# Fitting an antibody to an acylglycerol kinase family protein

A surface that mixes arginines, neutral amides and exposed hydrocarbon poses several chemical problems at once. Charges need partners, amides need well-aligned hydrogen bonds to replace those with water, and nonpolar patches need cover of the right shape. An antibody Fv faced such a surface on an acylglycerol kinase family protein from *Lactiplantibacillus pentosus*. All structures and binding outcomes here were computed rather than measured.

Target sequence, possibly one domain of the protein: MIAEYYIIINELAGSGHGKQVWETIKPILEQRQIHFEYRISEYAGHTIRLAAEYVKTIQRRPNITPVILVVGGDGTLNEALNGIMQVPQQDPIPIAYIPGGSGNDFARGLGMATDPEIALAQVLNNMRPRH

Starting antibody: VH: QVQLQESGPGLVKPSQTLSLTCTVSAYSITNGDDWNWIRQHPGKGLEWIGYISYQGDTSYNPSLKSRVTISRDTSKNQFSLKLSSVTAADTAVYYCARDPILYGIFSWGQGTTLTVSS VL: DIQMTQSPSSLSASVGDRVTITCRASQNISNYLAWYQQKPGKVPKPLIYSAISLKSGVPSRFSGSGSGTDFTLTISSLQPEDVATYFCHQGYDDYDTFGAGTKLELK

Numbering is sequential along each chain, and antibody residues are labelled VH or VL.

In the starting model, VH Ile101 and Leu102 lay against the target helix that included Leu120, Ala121, Leu124 and Asn125. VH Asp34, VH Asp99 and VL Asp96 formed salt bridges with target Arg128, while VL loops covered target Gln31 to Gln33 and Pro129 to His131. This design was the first baseline, the best design so far, on which each variant was built and against which it was judged.

## VL p.Ser50Arg

VL p.Ser50Arg gave a much poorer predicted binder. Serine had hydrogen-bonded to target Arg32 and, through its backbone, to Gln33. Arginine bonded to the backbone of target Gln31 instead and brought its positive charge close to Arg32, a likely source of repulsion. VL Asn31 gained a hydrogen bond to the target, but VH Asn31 and VL Ser53 lost theirs.

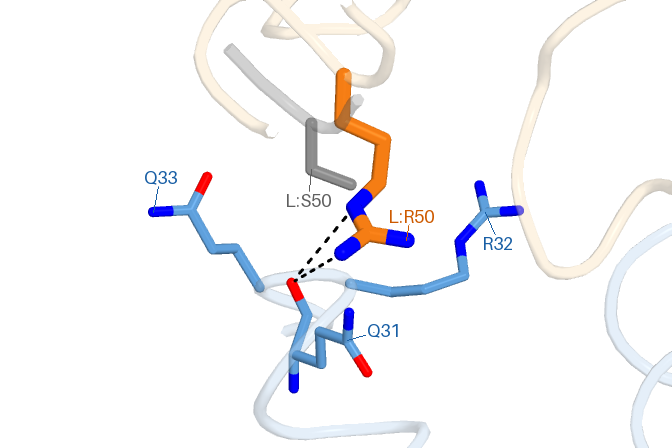
VL p.Ser50Arg, with the old side chain gray, the new one orange, and target Gln31, Arg32 and Gln33 blue. Dashes in these pictures mark polar contacts in a single prediction; a bond that most other predictions lack is treated as absent in the text.

## VH p.Gly32Asn

With VH p.Gly32Asn, the antibody was a far poorer predicted binder. The glycine backbone had hydrogen-bonded to target Asn125, whereas the variant could not be placed reliably on the target. Glycine needs little room and permits unusual backbone angles, and either property may have mattered.

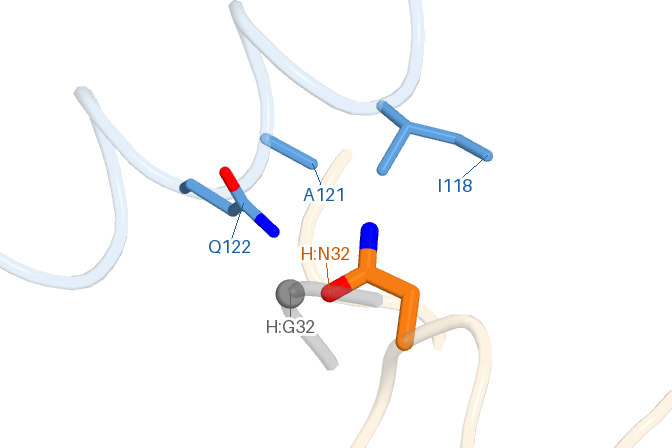
VH p.Gly32Asn beside target Ile118, Ala121 and Gln122.

## VH p.Tyr54Lys

A much poorer predicted binder resulted from VH p.Tyr54Lys. Tyrosine had rested against target Gln122 and Asn125 and hydrogen-bonded to Asn126. The variant's position was uncertain, but a flexible, charged chain was plausibly a poor substitute for a flat ring over neutral amides.

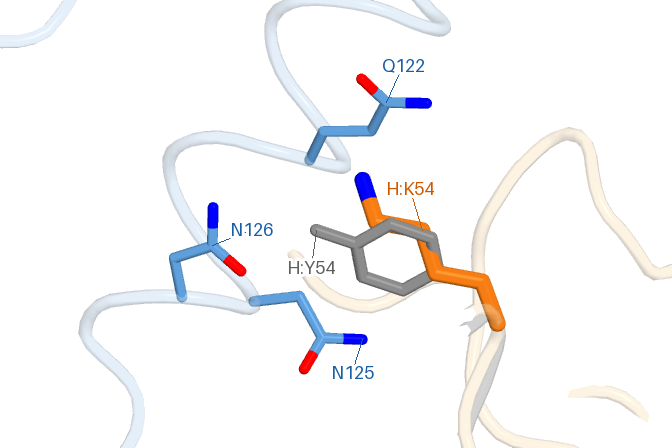
VH p.Tyr54Lys overlaid on the baseline pose, with target Gln122, Asn125 and Asn126.

## VH p.Ile101Met and VL p.Ile52Leu

Together, VH p.Ile101Met and VL p.Ile52Leu made a far poorer predicted binder. VH Ile101 had touched target Leu124 and Asn125, with a backbone hydrogen bond to Arg32, while VL Ile52 had met target Gln33. No dependable complex emerged. Both swaps preserved nonpolar character, suggesting that shape mattered, though neither could be blamed individually.

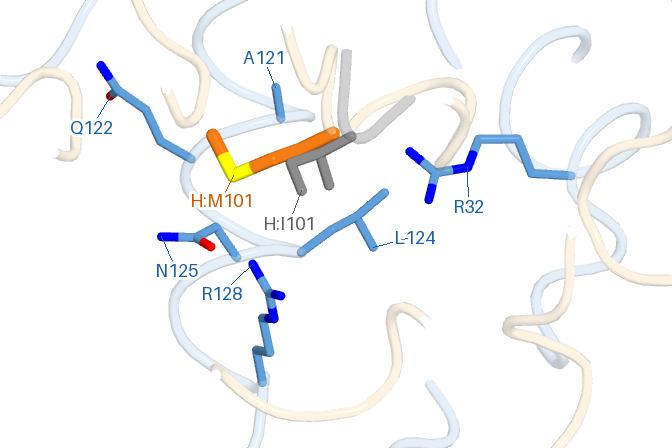
VH p.Ile101Met among target Arg32, Ala121, Leu124, Asn125 and Arg128.

## VH p.Gly32Glu

The VH p.Gly32Glu variant was a much poorer predicted binder. Its model was too uncertain to show whether the backbone bond to target Asn125 survived. Since neutral asparagine had also fared badly, negative charge alone was an unlikely explanation.

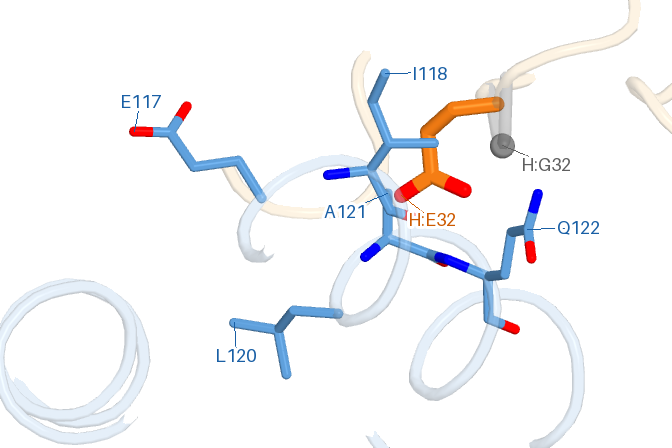
VH p.Gly32Glu overlaid on the baseline pose, near target Glu117, Ile118, Ala121 and Gln122.

## VH p.Gly32Arg

VH p.Gly32Arg produced a far poorer predicted binder, with no trustworthy placement. Neutral, acidic and basic replacements had now all failed. The simplest inference was that the loop needed glycine's small size or backbone freedom to reach target Asn125.

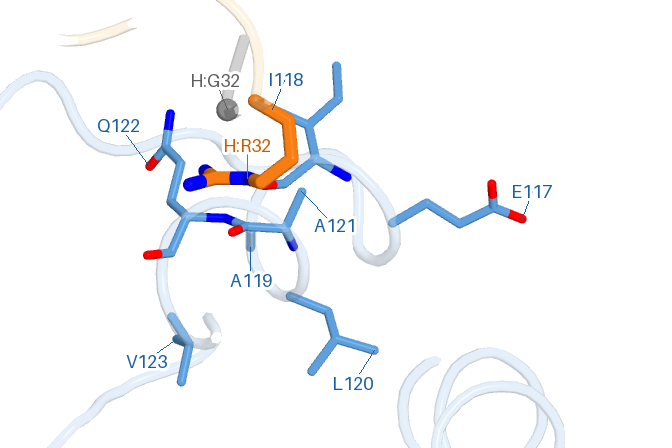
VH p.Gly32Arg overlaid on the baseline pose, along target Glu117 to Val123.

## VL p.Ser30Asp and VL p.Tyr95Leu

Combining VL p.Ser30Asp with VL p.Tyr95Leu yielded a better predicted binder, and both swaps entered the baseline. Serine had made no consistent contact, but aspartate lay against target Ile2 and His35 and hydrogen-bonded to the histidine, a natural partner for a carboxylate. Leucine kept tyrosine's contact with target His131.

Elsewhere, VL Ser50 gained packing against target Arg32, and VL Tyr92 lost contact with target Ile2. The aspartate's contacts offered a plausible explanation for the gain, but neither swap was tested alone.

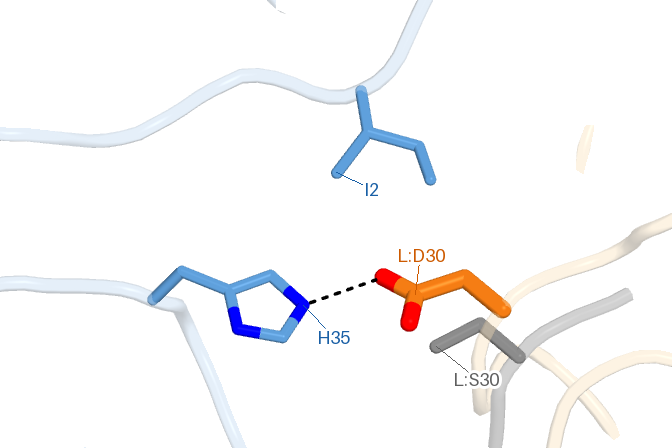
VL p.Ser30Asp with target Ile2 and His35.

## VH p.Asp33Gly

After VH p.Asp33Gly, the design was a much poorer predicted binder. Aspartate had only grazed target Ala121 and Asn125, and glycine still brushed Asn125. However, neighboring VH Gly32 lost its backbone bond to that asparagine, while VH Leu102 gained one to target Arg32. Consecutive glycines may have loosened the loop, so that a residue with little direct contact still mattered.

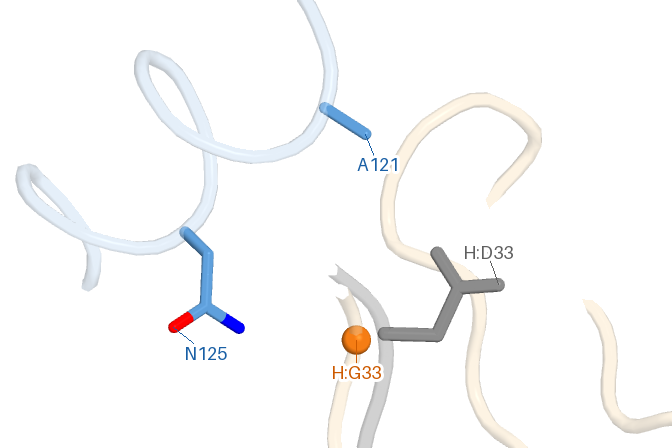
VH p.Asp33Gly next to target Ala121 and Asn125.

## VL p.Ile52Trp and VL p.Leu95Asn

The variant carrying VL p.Ile52Trp and VL p.Leu95Asn was a far poorer predicted binder. Isoleucine had leaned on target Gln33 and leucine on His131, but their replacements' contacts could not be established. Tryptophan's bulk, the loss of leucine's nonpolar surface, or both could have been responsible.

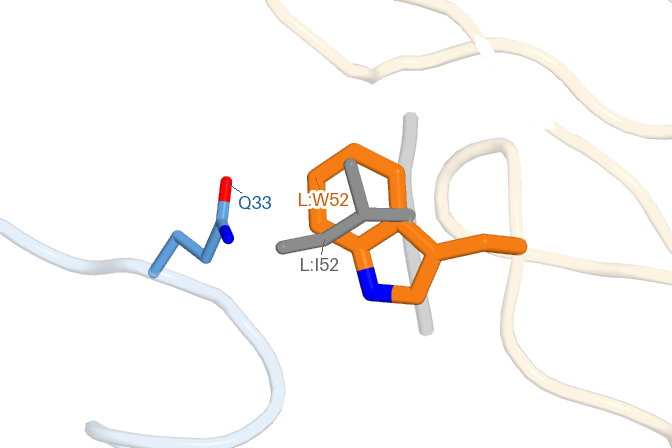
VL p.Ile52Trp beside target Gln33.

## VH p.Ile101Leu and VL p.Ser53Ile

Pairing VH p.Ile101Leu with VL p.Ser53Ile gave a poorer predicted binder. Leucine kept the backbone bond to target Arg32 and contacted Ala121 and Asn125, but no longer Leu124. VL Ile53, lacking a hydroxyl, gave up serine's bond to the backbone of target Gln31.

VH Leu102 gained a backbone bond to target Arg32, yet target Asn125 lost its hydrogen bonds with VH Gly32 and Asp34 and its packing with VH Tyr54. That disruption probably contributed, although the swaps' effects were inseparable.

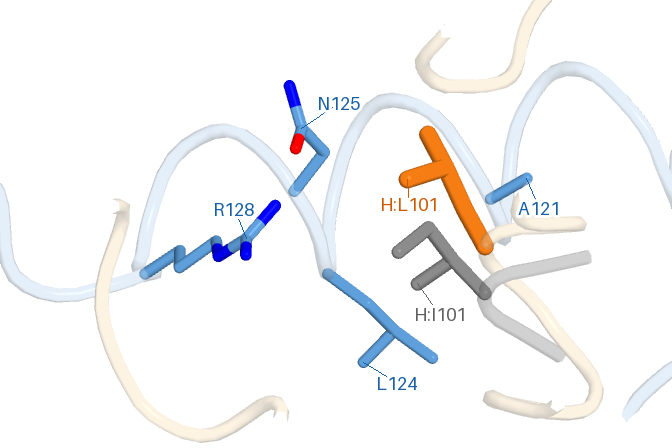
VH p.Ile101Leu with target Ala121, Leu124, Asn125 and Arg128.

## VH p.Ile101Thr

VH p.Ile101Thr made the antibody a much poorer predicted binder, without a reliable bound arrangement. Threonine branches like isoleucine but is smaller and polar, so it probably covered target Leu124 less well. With the less conclusive methionine and leucine variants, this suggested a need for both isoleucine's shape and its hydrocarbon surface.

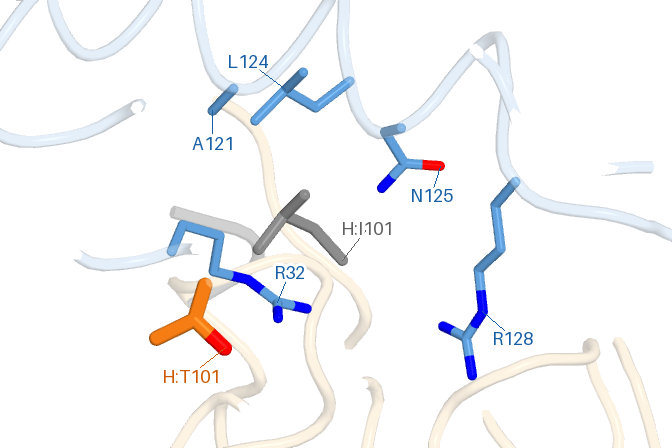
VH p.Ile101Thr overlaid on the baseline pose, near target Arg32, Leu124 and Asn125.

## VH p.Tyr103Arg

A better predicted binder came from VH p.Tyr103Arg, which joined the baseline. Tyrosine had only skimmed target Arg32, whereas the new residue hydrogen-bonded to it through its own backbone. Because that bond did not use the side chain, the swap may have helped by letting the loop settle differently.

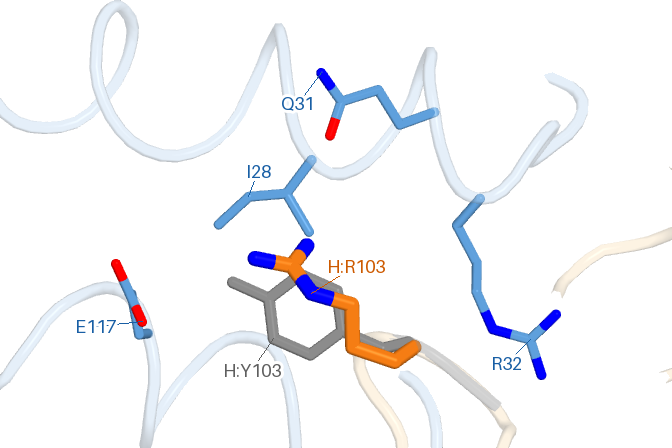
VH p.Tyr103Arg with target Ile28, Gln31, Arg32 and Glu117.

## VH p.Tyr51Arg and VL p.Asn31Ile

VH p.Tyr51Arg plus VL p.Asn31Ile produced a far poorer predicted binder, whose placement was unresolved. In the baseline, VH Tyr51 had lightly touched target Arg128 and Arg130, and VL Asn31 had lain against target Gln33 and bonded to its backbone. Positive charge near those arginines and loss of the amide's hydrogen bond were both possible causes.

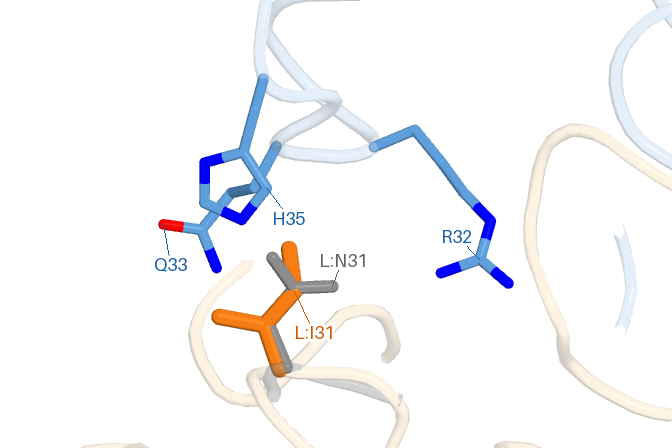
VL p.Asn31Ile overlaid on the baseline pose, with target Arg32, Gln33 and His35.

## VH p.Pro100Asp

The VH p.Pro100Asp variant was a better predicted binder and became the baseline. Neither residue made a persistent contact with the target, so the contacts did not explain the gain. Removing proline's backbone constraint may have helped the adjacent binding residues.

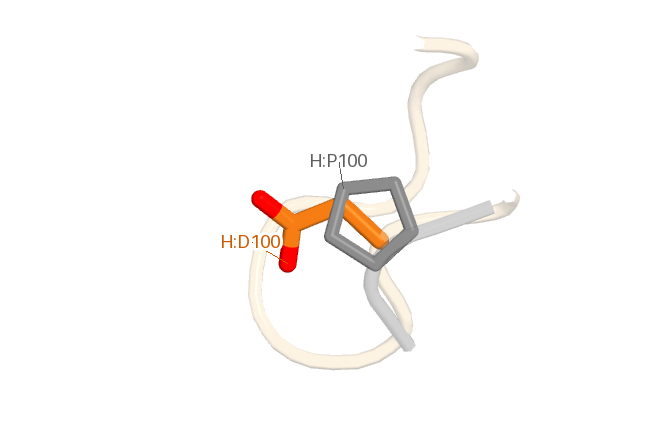
VH p.Pro100Asp, with no target residue close enough to be drawn.

## VL p.Tyr32Asp

VL p.Tyr32Asp left a comparable predicted binder, and the baseline kept tyrosine. The ring's packing against target Arg32 gave way to a salt bridge with the same residue. The attraction may simply have offset the lost packing and the cost of stripping water from the charges.

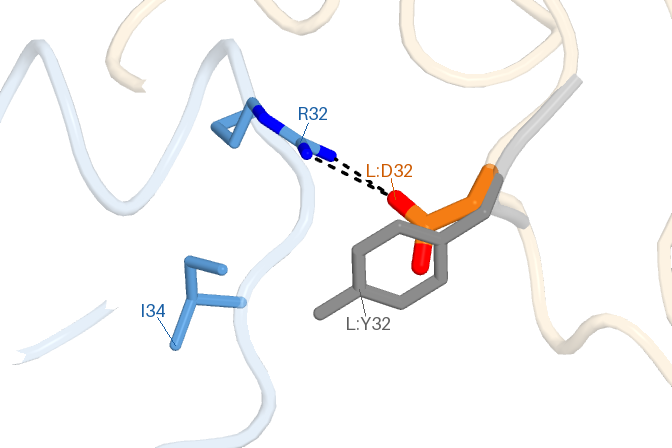
VL p.Tyr32Asp beside target Arg32 and Ile34.

## VL p.Tyr92Ile

With VL p.Tyr92Ile, predicted binding was essentially unchanged, and the swap was not retained. Tyrosine had bonded to the backbone of target Met1 and rested on Pro129. Isoleucine met target Ile2 instead, while VH Ile101 lost contact with target Ala121, apparently an even trade.

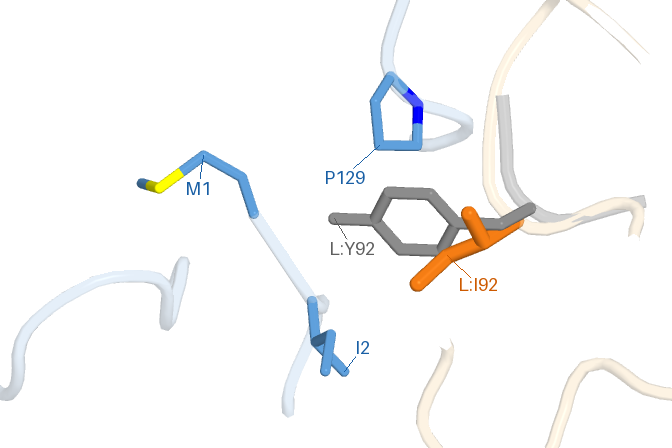
VL p.Tyr92Ile with target Met1, Ile2 and Pro129.

## The resulting design

The best design carried VL p.Ser30Asp, VL p.Tyr95Leu, VH p.Tyr103Arg and VH p.Pro100Asp. It was a much better predicted binder than the start, and its interface was modelled with confidence. That model also showed salt bridges from VH Arg103 to target Glu117 and from VH Asp57 to target Arg130.

Final sequence: VH: QVQLQESGPGLVKPSQTLSLTCTVSAYSITNGDDWNWIRQHPGKGLEWIGYISYQGDTSYNPSLKSRVTISRDTSKNQFSLKLSSVTAADTAVYYCARDDILRGIFSWGQGTTLTVSS VL: DIQMTQSPSSLSASVGDRVTITCRASQNIDNYLAWYQQKPGKVPKPLIYSAISLKSGVPSRFSGSGSGTDFTLTISSLQPEDVATYFCHQGYDDLDTFGAGTKLELK

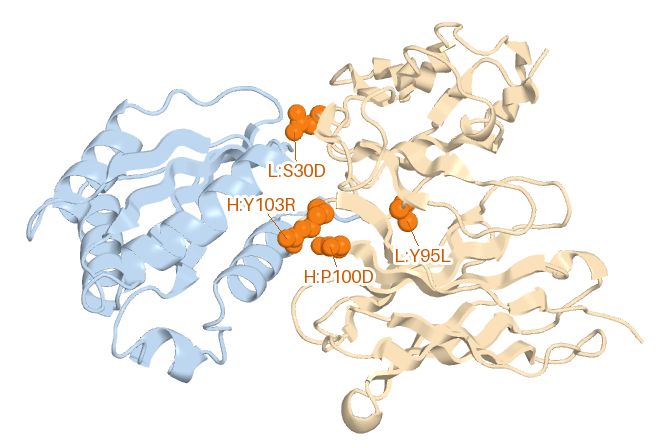
The final complex, with the target pale blue, the antibody pale orange and the changed side chains as orange spheres.

## What the predictions favored

Along the target helix bearing Asn125, the predictions favored a precise fit: glycine at VH 32, its neighbor VH Asp33 left intact, a hydrogen-bonding aromatic ring at VH 54, and nonpolar isoleucine at VH 101. VH Leu102 and the carboxylates around target Arg128 (VH Asp34, VH Asp99 and VL Asp96) also carried the modelled interface, although they were never swapped. Within the third VH loop, aspartate was preferred to proline at 100 and arginine to tyrosine at 103.

In VL, the favored design offered small hydrogen-bonding side chains at 30, 31, 50 and 53 to target Gln31 through His35, with medium-sized nonpolar ones at VL 52 and 95. Most of that evidence came from paired swaps. VL 32 and 92 were more tolerant, each accepting a different kind of contact.

The predictions argued against adding a side chain at VH 32, placing arginine at VL 50 beside target Arg32, and disturbing the packing and hydrogen bonds around target Asn125.